Q: The target is the transcription factor TFIIB from Cannabaceae, possibly a single domain of it: MNNRAVKAAQEAFWNAKMLHIGTESYMAAIIYIITQLSDDKKPLKDISVATGVAEETIIDSYRRLYPFVSRIIPKWYSKEEDLKNLRCPRSRAKTEAGIYRSF

The starting design is an antibody Fv: VH: EVKLVESGGGLVQPGGSLRLSCATSGFPLEFFGMAWVRQPPGKALEWLAFIEPGYPEDTTDYSASVKGRFTISRDNSQSILYLQMNTLRAEDSATYYCARILTYGPIKSYWGQGTLVTVSA VL: QVLMTQTPLSLPVSLGDQASISCRSSQSLVDEYGYNYLEWYLQKPGQSPKLLIYKASRRASGVPDRFSGSGSGTDFTLKISRVEAEDLGVYYCFQQLYEPATFGGGTKLEIK

Computed backbone of the complex, before any changes:
């Protein structure tokens, strides 16, 4: 990650910790989110390999953090309108009548 | 330490209303999903409703058996979860539990001790 | 709604026996990333339910290793390798991948 992305990830991690919604194990998911908000989007597998954190753990953490991205991602890194472009990692599926789409 | 305490159960007539409360402590309520689950005497657990953080507002959903009659809500500043139960029927008689229930990740869920609701003429 | 069918309804055992409880769902419980979202709970007499297993096979904090979960898709199994008196009660499978969330009908583990 470049220096700008590293700073954003560190600040996002601290913001999640101060909100009591993140722990040390959430850093890989924060890195993933930061890359998805950049022009150089990294696949989940690349983050897993780079961090040594299983893809399952990254997905679980991303699902936990997703509702709070506007509160944890620094405003200087990503605007609110760009945050809306993050793919929702599906917090729950619905029955046929209630199936939600990706955000 | 996480703690959940239900209250507000009691005897009520069919067609009546009752509001259950779940006092929470040991975690910031606004950042967690919460559910109500009931159990009629000697019968299986039944999931009723959840509320969880969302944008621009919390997300709620209900089982078909209570949709339109029950409303889940919360006061995050006072750390209280509510279940408003309207148009009560005899089949609503049960012990009602609140739970901080797994959505994704965390290894442990927490349940209260339950509060008894009896709907009887 | 997703129907969760547990068998058997009642399971009489002697202490020290192995026990096996089945849960079948009417829809696949595999999420978009390939993980099975099936939970097992134990409700001991007079107590609130307690989480045993999540994601089909992962033990919750403080759960003894004699409890194991397995299965995928629509077919899931909870096994107890050596039943102890503290294991008696009603076991429930649970899913919340699909709304509304649903419990199985329960399996009562009881002494012969």
């Amino acid at each position: 990650m470049n220096n700008r992305a590293v700073k954003a990830a560190q600040e996002a991690f601290w913001n999640a910790k101060m909100l009591h919604i993140g722990t040390e194990s959430y850093m890989a998911a924060i890195i993933y989110i930061i890359t998805q908000l950049s022009d150089d989007k990294k696949p989940l597998k690349d983050i897993s390999v780079a961090t040594g954190v299983a893809e399952e753990t990254i997905i679980d953490s991303y699902r936990r953090l997703y509702p709070f991205v506007s509160r944890i991602i620094p405003k200087w890194y990503s605007k609110e309108e760009d945050l809306k472009n993050l793919r929702c990692p599906r917090s729950r599926a619905k029955t046929e009548a209630g199936i939600y789409r990706s955000f | 330490e996480v703690k959940l305490v239900e209250s507000g159960g009691g005897l009520v007539q069919p067609g009546g209303s009752l509001r259950l409360s779940c006092a929470t402590s040991g975690f910031p309520l606004e950042f967690f999903g919460m559910a109500w689950v009931r159990q009629p005497p000697g019968k299986a657990l039944e999931w009723l409703a959840f509320i969880e953080p969302g944008y621009p507002e919390d997300t709620t959903d209900y089982s078909a058996s209570v949709k339109g009659r029950f409303t889940i809500s919360r006061d995050n500043s006072q750390s209280i979860l509510y279940l408003q139960m309207n148009t009560l029927r005899a089949e609503d008689s049960a012990t009602y539990y609140c739970a901080r229930i797994l959505t994704y990740g965390p290894i442990k869920s927490y349940w209260g001790q339950g509060t008894l609701v009896t709907v009887s003429a | 709604q997703v129907l969760m069918t547990q068998t058997p309804l009642s399971l009489p055992v002697s202490l020290g026996d192995q026990a096996s409880i089945s849960c079948r769902s009417s829809q696949s419980l595999v999420d978009e990333y390939g993980y099975n979202y099936l939970e097992w709970y134990l409700q001991k007499p007079g107590q609130s339910p307690k989480l045993l297993i999540y994601k089909a096979s992962r033990r919750a904090s403080g759960v003894p290793d004699r409890f194991s979960g397995s299965g995928s898709g629509t077919d899931f199994t909870l096994k107890i390798s050596r039943v102890e008196a503290e294991d008696l009660g009603v076991y429930y499978c649970f899913q919340q991948l699909y709304e509304p969330a649903t419990f199985g009908g329960g399996t009562k583990l009881e002494i012969k």

How does it sit?

A: Binder residues carry HC or LC, for heavy or light chain, and are numbered sequentially along each; unprefixed residues are the target's. LC Lys55 and LC Arg58 form salt bridges with an acidic patch, Glu56 and Asp60. LC Asp31, LC Glu32 and HC Glu30 pair with Arg63, Arg87 and Arg71, respectively, while HC Phe31 and HC Pro53 rest against Phe68. Every verdict on binding here, like every structure, comes from computation rather than measurement.

Q: What does the first round, HC L102E in CDR-H3, do?

A: It is predicted to destabilize the complex. The leucine has no lasting target contact, and the variant cannot be placed reliably, so contacts offer no explanation. A charge here may disturb the loop itself. The starting design remains the incumbent, the best so far, on which the next edit is made.

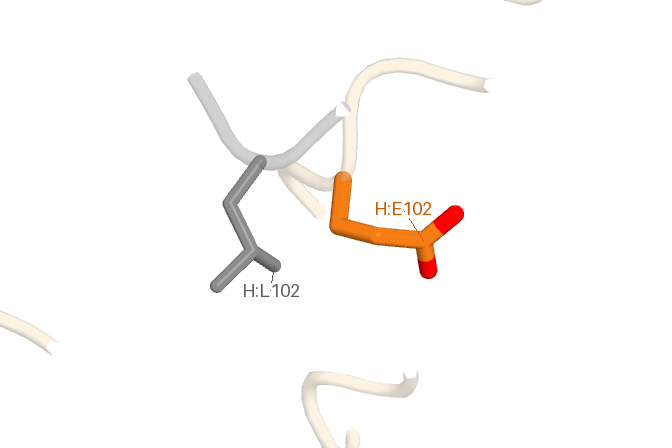
HC L102E is overlaid on the earlier pose, with the old side chain gray and the new one orange; target residues, otherwise blue, are too distant to appear. Dashes in these pictures mark polar contacts in a single prediction; the text goes by what most predictions agree on, which may be fewer bonds.

Q: And HC F50G in CDR-H2?

A: That is a predicted gain, and it becomes the incumbent. The phenylalanine only grazes Arg92, and glycine makes no consistent contact. Removing the ring may give neighboring loops room to settle against the target.

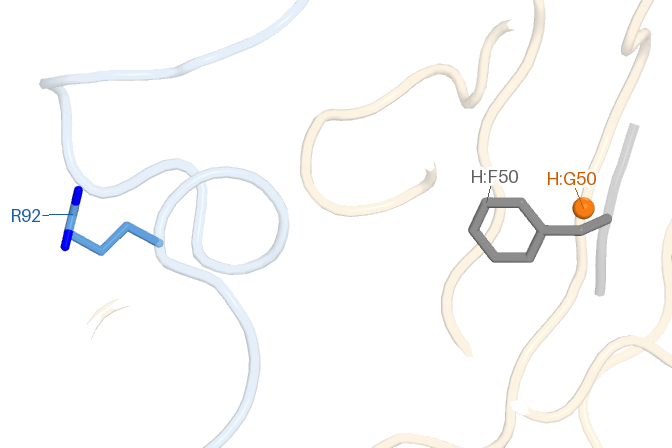
HC F50G is shown beside target Arg92.

Q: What about HC Y55E with HC Y104R?

A: The predicted loss is large, so both are discarded. In the incumbent, HC Tyr55 of CDR-H2 nestles among Tyr66, Pro67, Val69, Ser70, Leu83 and Lys84 and hydrogen-bonds to Glu80. HC Tyr104 of CDR-H3 lies against Arg63 and Arg90. The variant has no dependable pose, but each edit plausibly trades ring packing for repulsion between like charges.

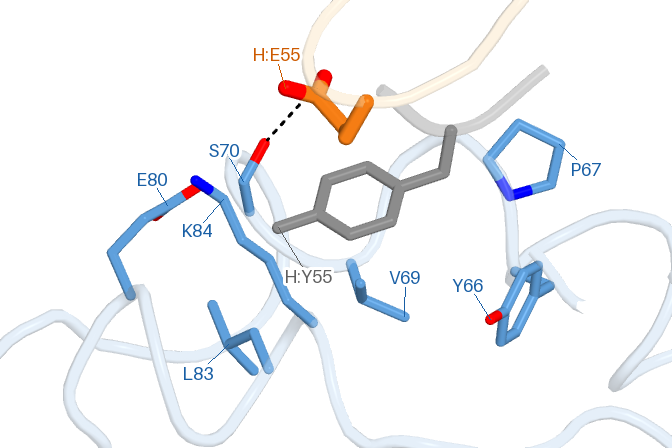
HC Y55E appears with target residues including Tyr66, Pro67 and Glu80.

Q: How do LC K55S and LC Y98H fare together?

A: They are predicted to destabilize the complex severely and are dropped. Serine cannot reproduce the salt bridges from LC Lys55, in CDR-L2, to Glu56 and Asp60. Histidine replaces a CDR-L3 ring that touches Ala93 and Tyr100. The new arrangement is uncertain, and neither edit can be blamed alone.

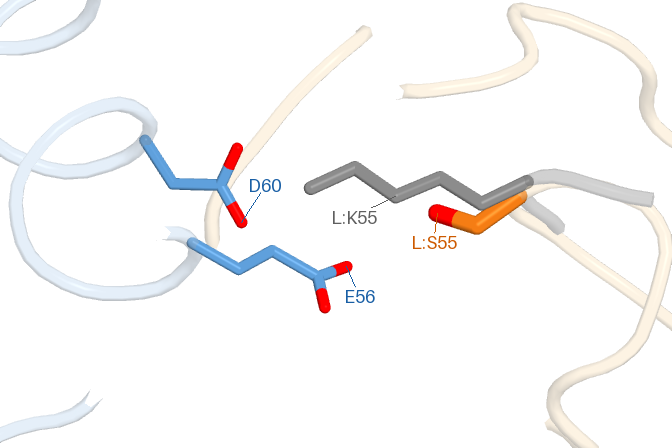
LC K55S is overlaid on the earlier pose near target Glu56 and Asp60.

Q: What comes of HC F32Y plus HC E52R?

A: This pair is predicted to stabilize the complex and is carried forward. HC Tyr32, in CDR-H1, keeps a faint contact with Arg64 and also brushes Ile21. In CDR-H2, HC Arg52 gives up the glutamate's salt bridge to Arg90 and only skims Arg101 and Ser102.

The pose shifts, however. Arg101 gains backbone hydrogen bonds from LC Gln96 and LC Leu97 and packing from LC Glu99, while HC Tyr104 leaves Arg63 and LC Glu99 leaves Lys94. The benefit may come from this rearrangement, though it cannot be assigned to either edit.

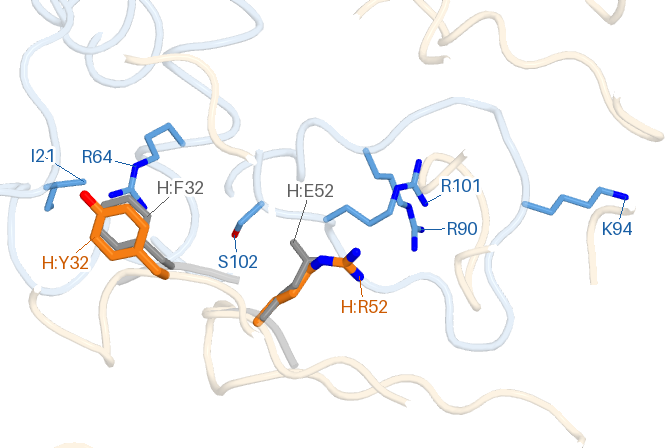
HC E52R and HC F32Y are shown with target residues including Arg64, Arg90 and Arg101.

Q: What does LC E32L do in CDR-L1?

A: It brings a predicted loss, so the glutamate stays. Its salt bridge to Arg87 and packing against Arg92 give way to a leucine contact with Ser91. LC Tyr37 gains packing against Arg63, but the CDR-L3 contacts with Arg101 disappear. This arginine-rich target loop seems to prefer an acidic partner.

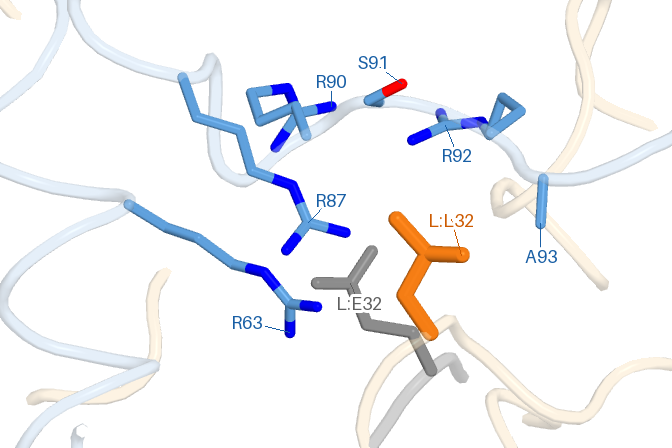
LC E32L appears with target residues including Arg87, Ser91 and Arg92.

Q: And LC Y98S?

A: Predicted stability is essentially unchanged, and the incumbent stands. Serine loses the ring's contact with Ala93, and the CDR-L3 contacts with Arg101 vanish again. That suggests they are dispensable here, and that the previous round's loss owes more to removing the glutamate.

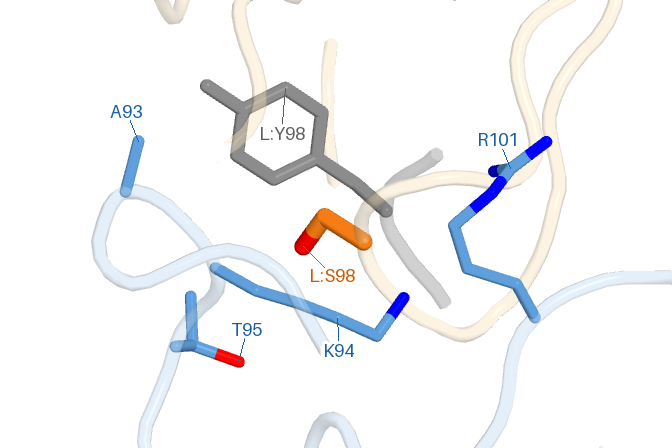
LC Y98S is shown with target Ala93, Lys94, Thr95 and Arg101.

Q: What happens with HC Y32K and LC R58Y?

A: A large predicted loss rules them out. HC Tyr32 touches Ile21 and Arg64 only lightly, whereas LC Arg58 in CDR-L2 forms a salt bridge with Glu56. No trustworthy pose emerges. Losing that bridge could matter, as could placing a lysine near Arg64.

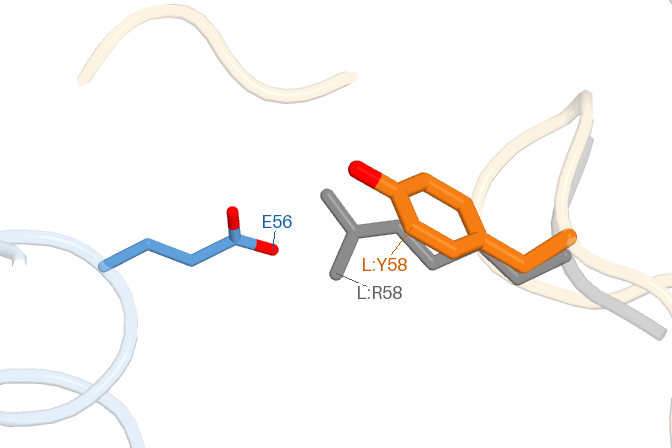
LC R58Y is shown beside target Glu56.

Q: How about HC F31L in CDR-H1?

A: The edit is predicted to stabilize the complex, giving a new incumbent. Leucine keeps the contact with Phe68 and the backbone hydrogen bond to Arg64, but exchanges Leu19 and Arg71 for Ile21. As the pose shifts, LC Tyr98 moves from Ala93 to Tyr100, and LC Leu97 loses its hydrogen bond to Arg101. A smaller hydrophobic side chain may fit this nonpolar patch more comfortably.

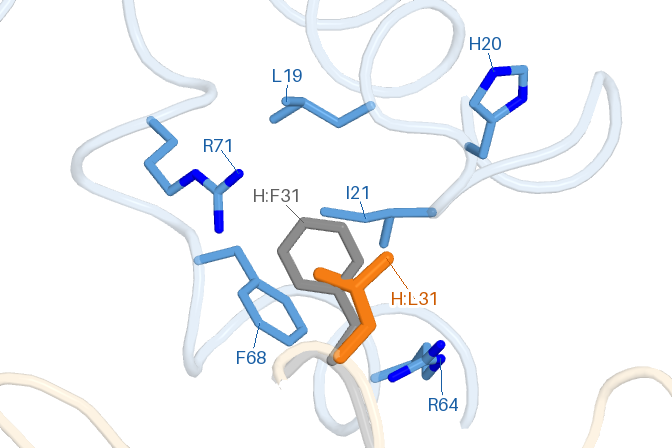
HC F31L appears with target residues including Leu19, Ile21, Arg64 and Phe68.

Q: What about HC Y55I with LC Y33W?

A: Together they give a predicted loss and are not kept. Isoleucine reaches only Tyr66 and Pro67 and cannot hydrogen-bond to Glu80. In CDR-L1, tryptophan retains the tyrosine's contacts with Leu44, Ile59 and Arg63. Elsewhere, LC Tyr37 gains packing against Arg63 and LC Tyr98 leaves Tyr100. The shrunken HC contact is a plausible cause, but this round does not isolate it.

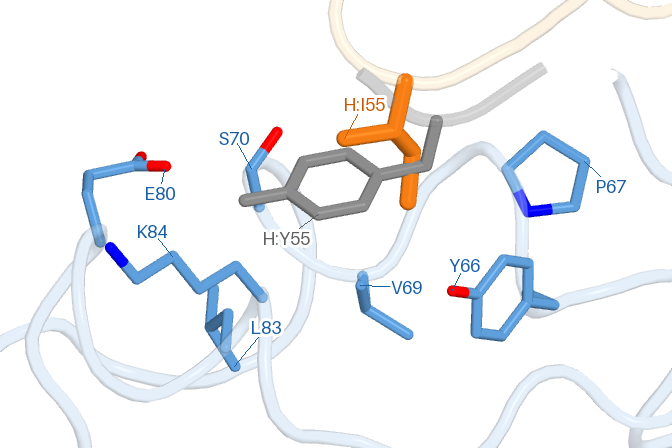
HC Y55I is shown with target residues including Tyr66, Pro67 and Glu80.

Q: And LC Y33I by itself?

A: It is predicted to destabilize the complex, so tyrosine remains. Isoleucine holds Ile59 but misses Leu44 and Arg63, suggesting that spanning this surface takes a broad ring. LC Tyr98 also loses Tyr100, and LC Glu99 loses a salt bridge to Arg101.

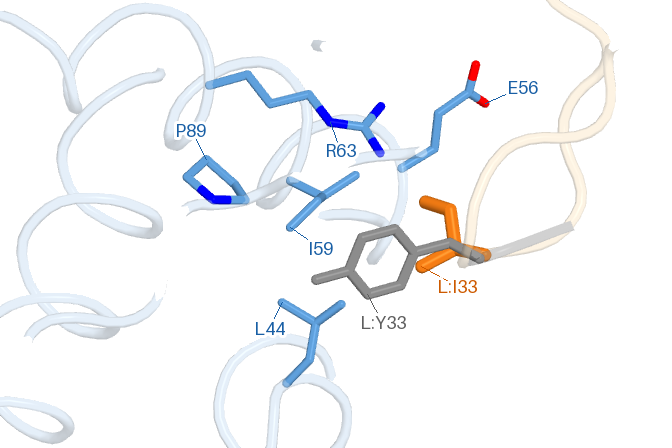
LC Y33I appears with target residues including Leu44, Ile59 and Arg63.

Q: What does HC G50F, restoring the original residue, do?

A: The result is a large predicted loss, and glycine is retained. Neither residue steadily touches the target, yet LC Glu99 loses both its packing and its salt bridge with Arg101. This fits the idea that bulk here acts indirectly, perhaps by crowding nearby loops.

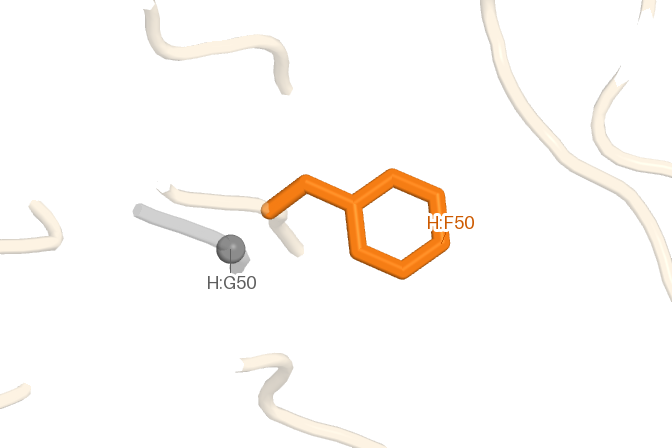
HC G50F is shown with no target residue near enough to draw.

Q: How do HC P53D and HC Y55W fare?

A: These CDR-H2 edits are predicted to destabilize the complex greatly, leaving the incumbent in place. The proline normally rests against Pro67 and Phe68, beside the patch the tyrosine covers. The variant's placement is unresolved. Aspartate may suit that nonpolar surface poorly, and tryptophan lacks the tyrosine's hydroxyl for Glu80.

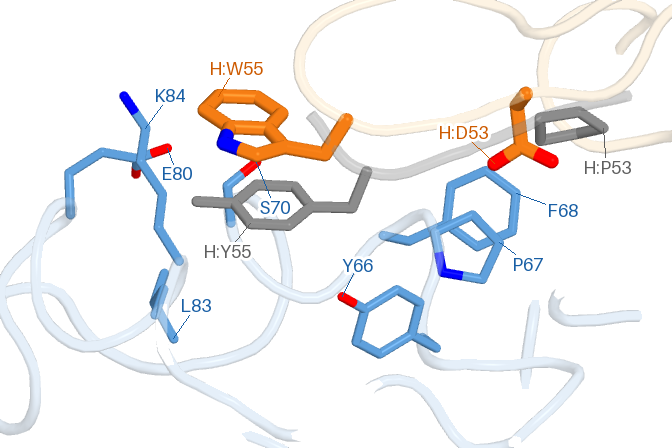
HC P53D and HC Y55W are overlaid on the earlier pose near target residues including Pro67, Phe68 and Glu80.

Q: What about HC Y104T with LC K55Y?

A: The pair is set aside after a large predicted loss. HC Tyr104 now lies against Asp60, while LC Lys55 bridges to Glu56 and Asp60. No reliable pose shows the new contacts, but both edits probably weaken the hold on that acidic patch.

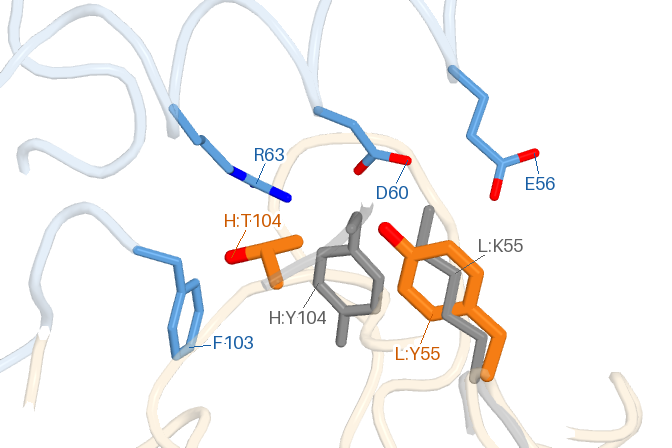
HC Y104T and LC K55Y are overlaid on the earlier pose with target Glu56, Asp60, Arg63 and Phe103.

Q: And HC Y55H alone?

A: It gives a predicted loss and is not adopted. Histidine keeps Tyr66, Pro67 and Val69 but loses Ser70, Leu83, Lys84 and Glu80, including the hydrogen bond. As a single edit, it is the clearest sign that the tyrosine's reach and hydroxyl may matter.

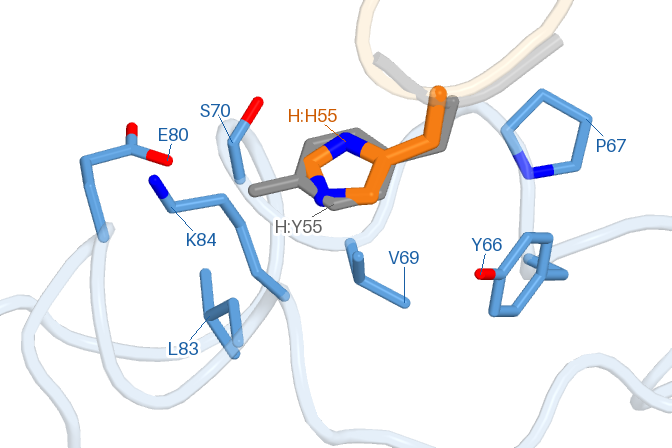
HC Y55H appears with target residues including Tyr66, Val69 and Glu80.

Q: Which design is best overall?

A: The incumbent carrying HC F31L, F32Y, F50G and E52R is a large predicted gain over the start, with moderate confidence in its modelled interface: VH: EVKLVESGGGLVQPGGSLRLSCATSGFPLELYGMAWVRQPPGKALEWLAGIRPGYPEDTTDYSASVKGRFTISRDNSQSILYLQMNTLRAEDSATYYCARILTYGPIKSYWGQGTLVTVSA VL: QVLMTQTPLSLPVSLGDQASISCRSSQSLVDEYGYNYLEWYLQKPGQSPKLLIYKASRRASGVPDRFSGSGSGTDFTLKISRVEAEDLGVYYCFQQLYEPATFGGGTKLEIK

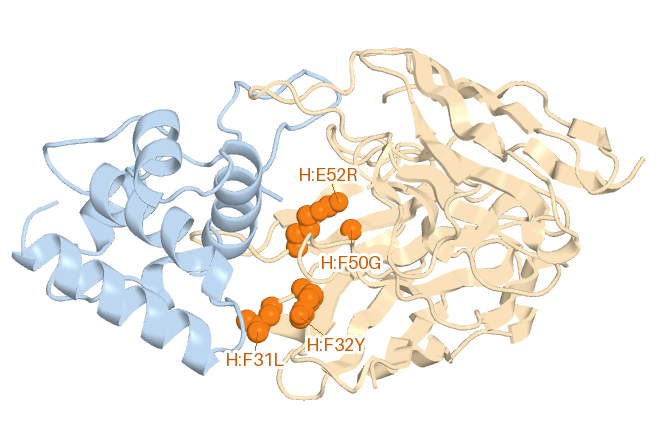
The whole complex shows the target in pale blue, the binder in pale orange and side chains changed from the start as orange spheres.

Q: What does this target want from a binder?

A: The predictions favor HC Tyr55 reaching from Tyr66 to Glu80, an aromatic ring at LC position 33 across Leu44, Ile59 and Arg63, and compact nonpolar HC Leu31 and HC Pro53 against Phe68. They also favor matched charges: basic LC Lys55 and LC Arg58 at the acidic patch, and acidic LC Asp31, LC Glu32, LC Glu99 and HC Glu30 facing arginines. Of those charges, only LC Glu32 is tested alone, and HC Tyr32 and HC Arg52 are supported only as a pair.

The predictions argue against bulk at HC position 50, an acid at HC position 102, shrinking the broadly packed tyrosines, and removing the LC charges that face Glu56, Asp60 and Arg87.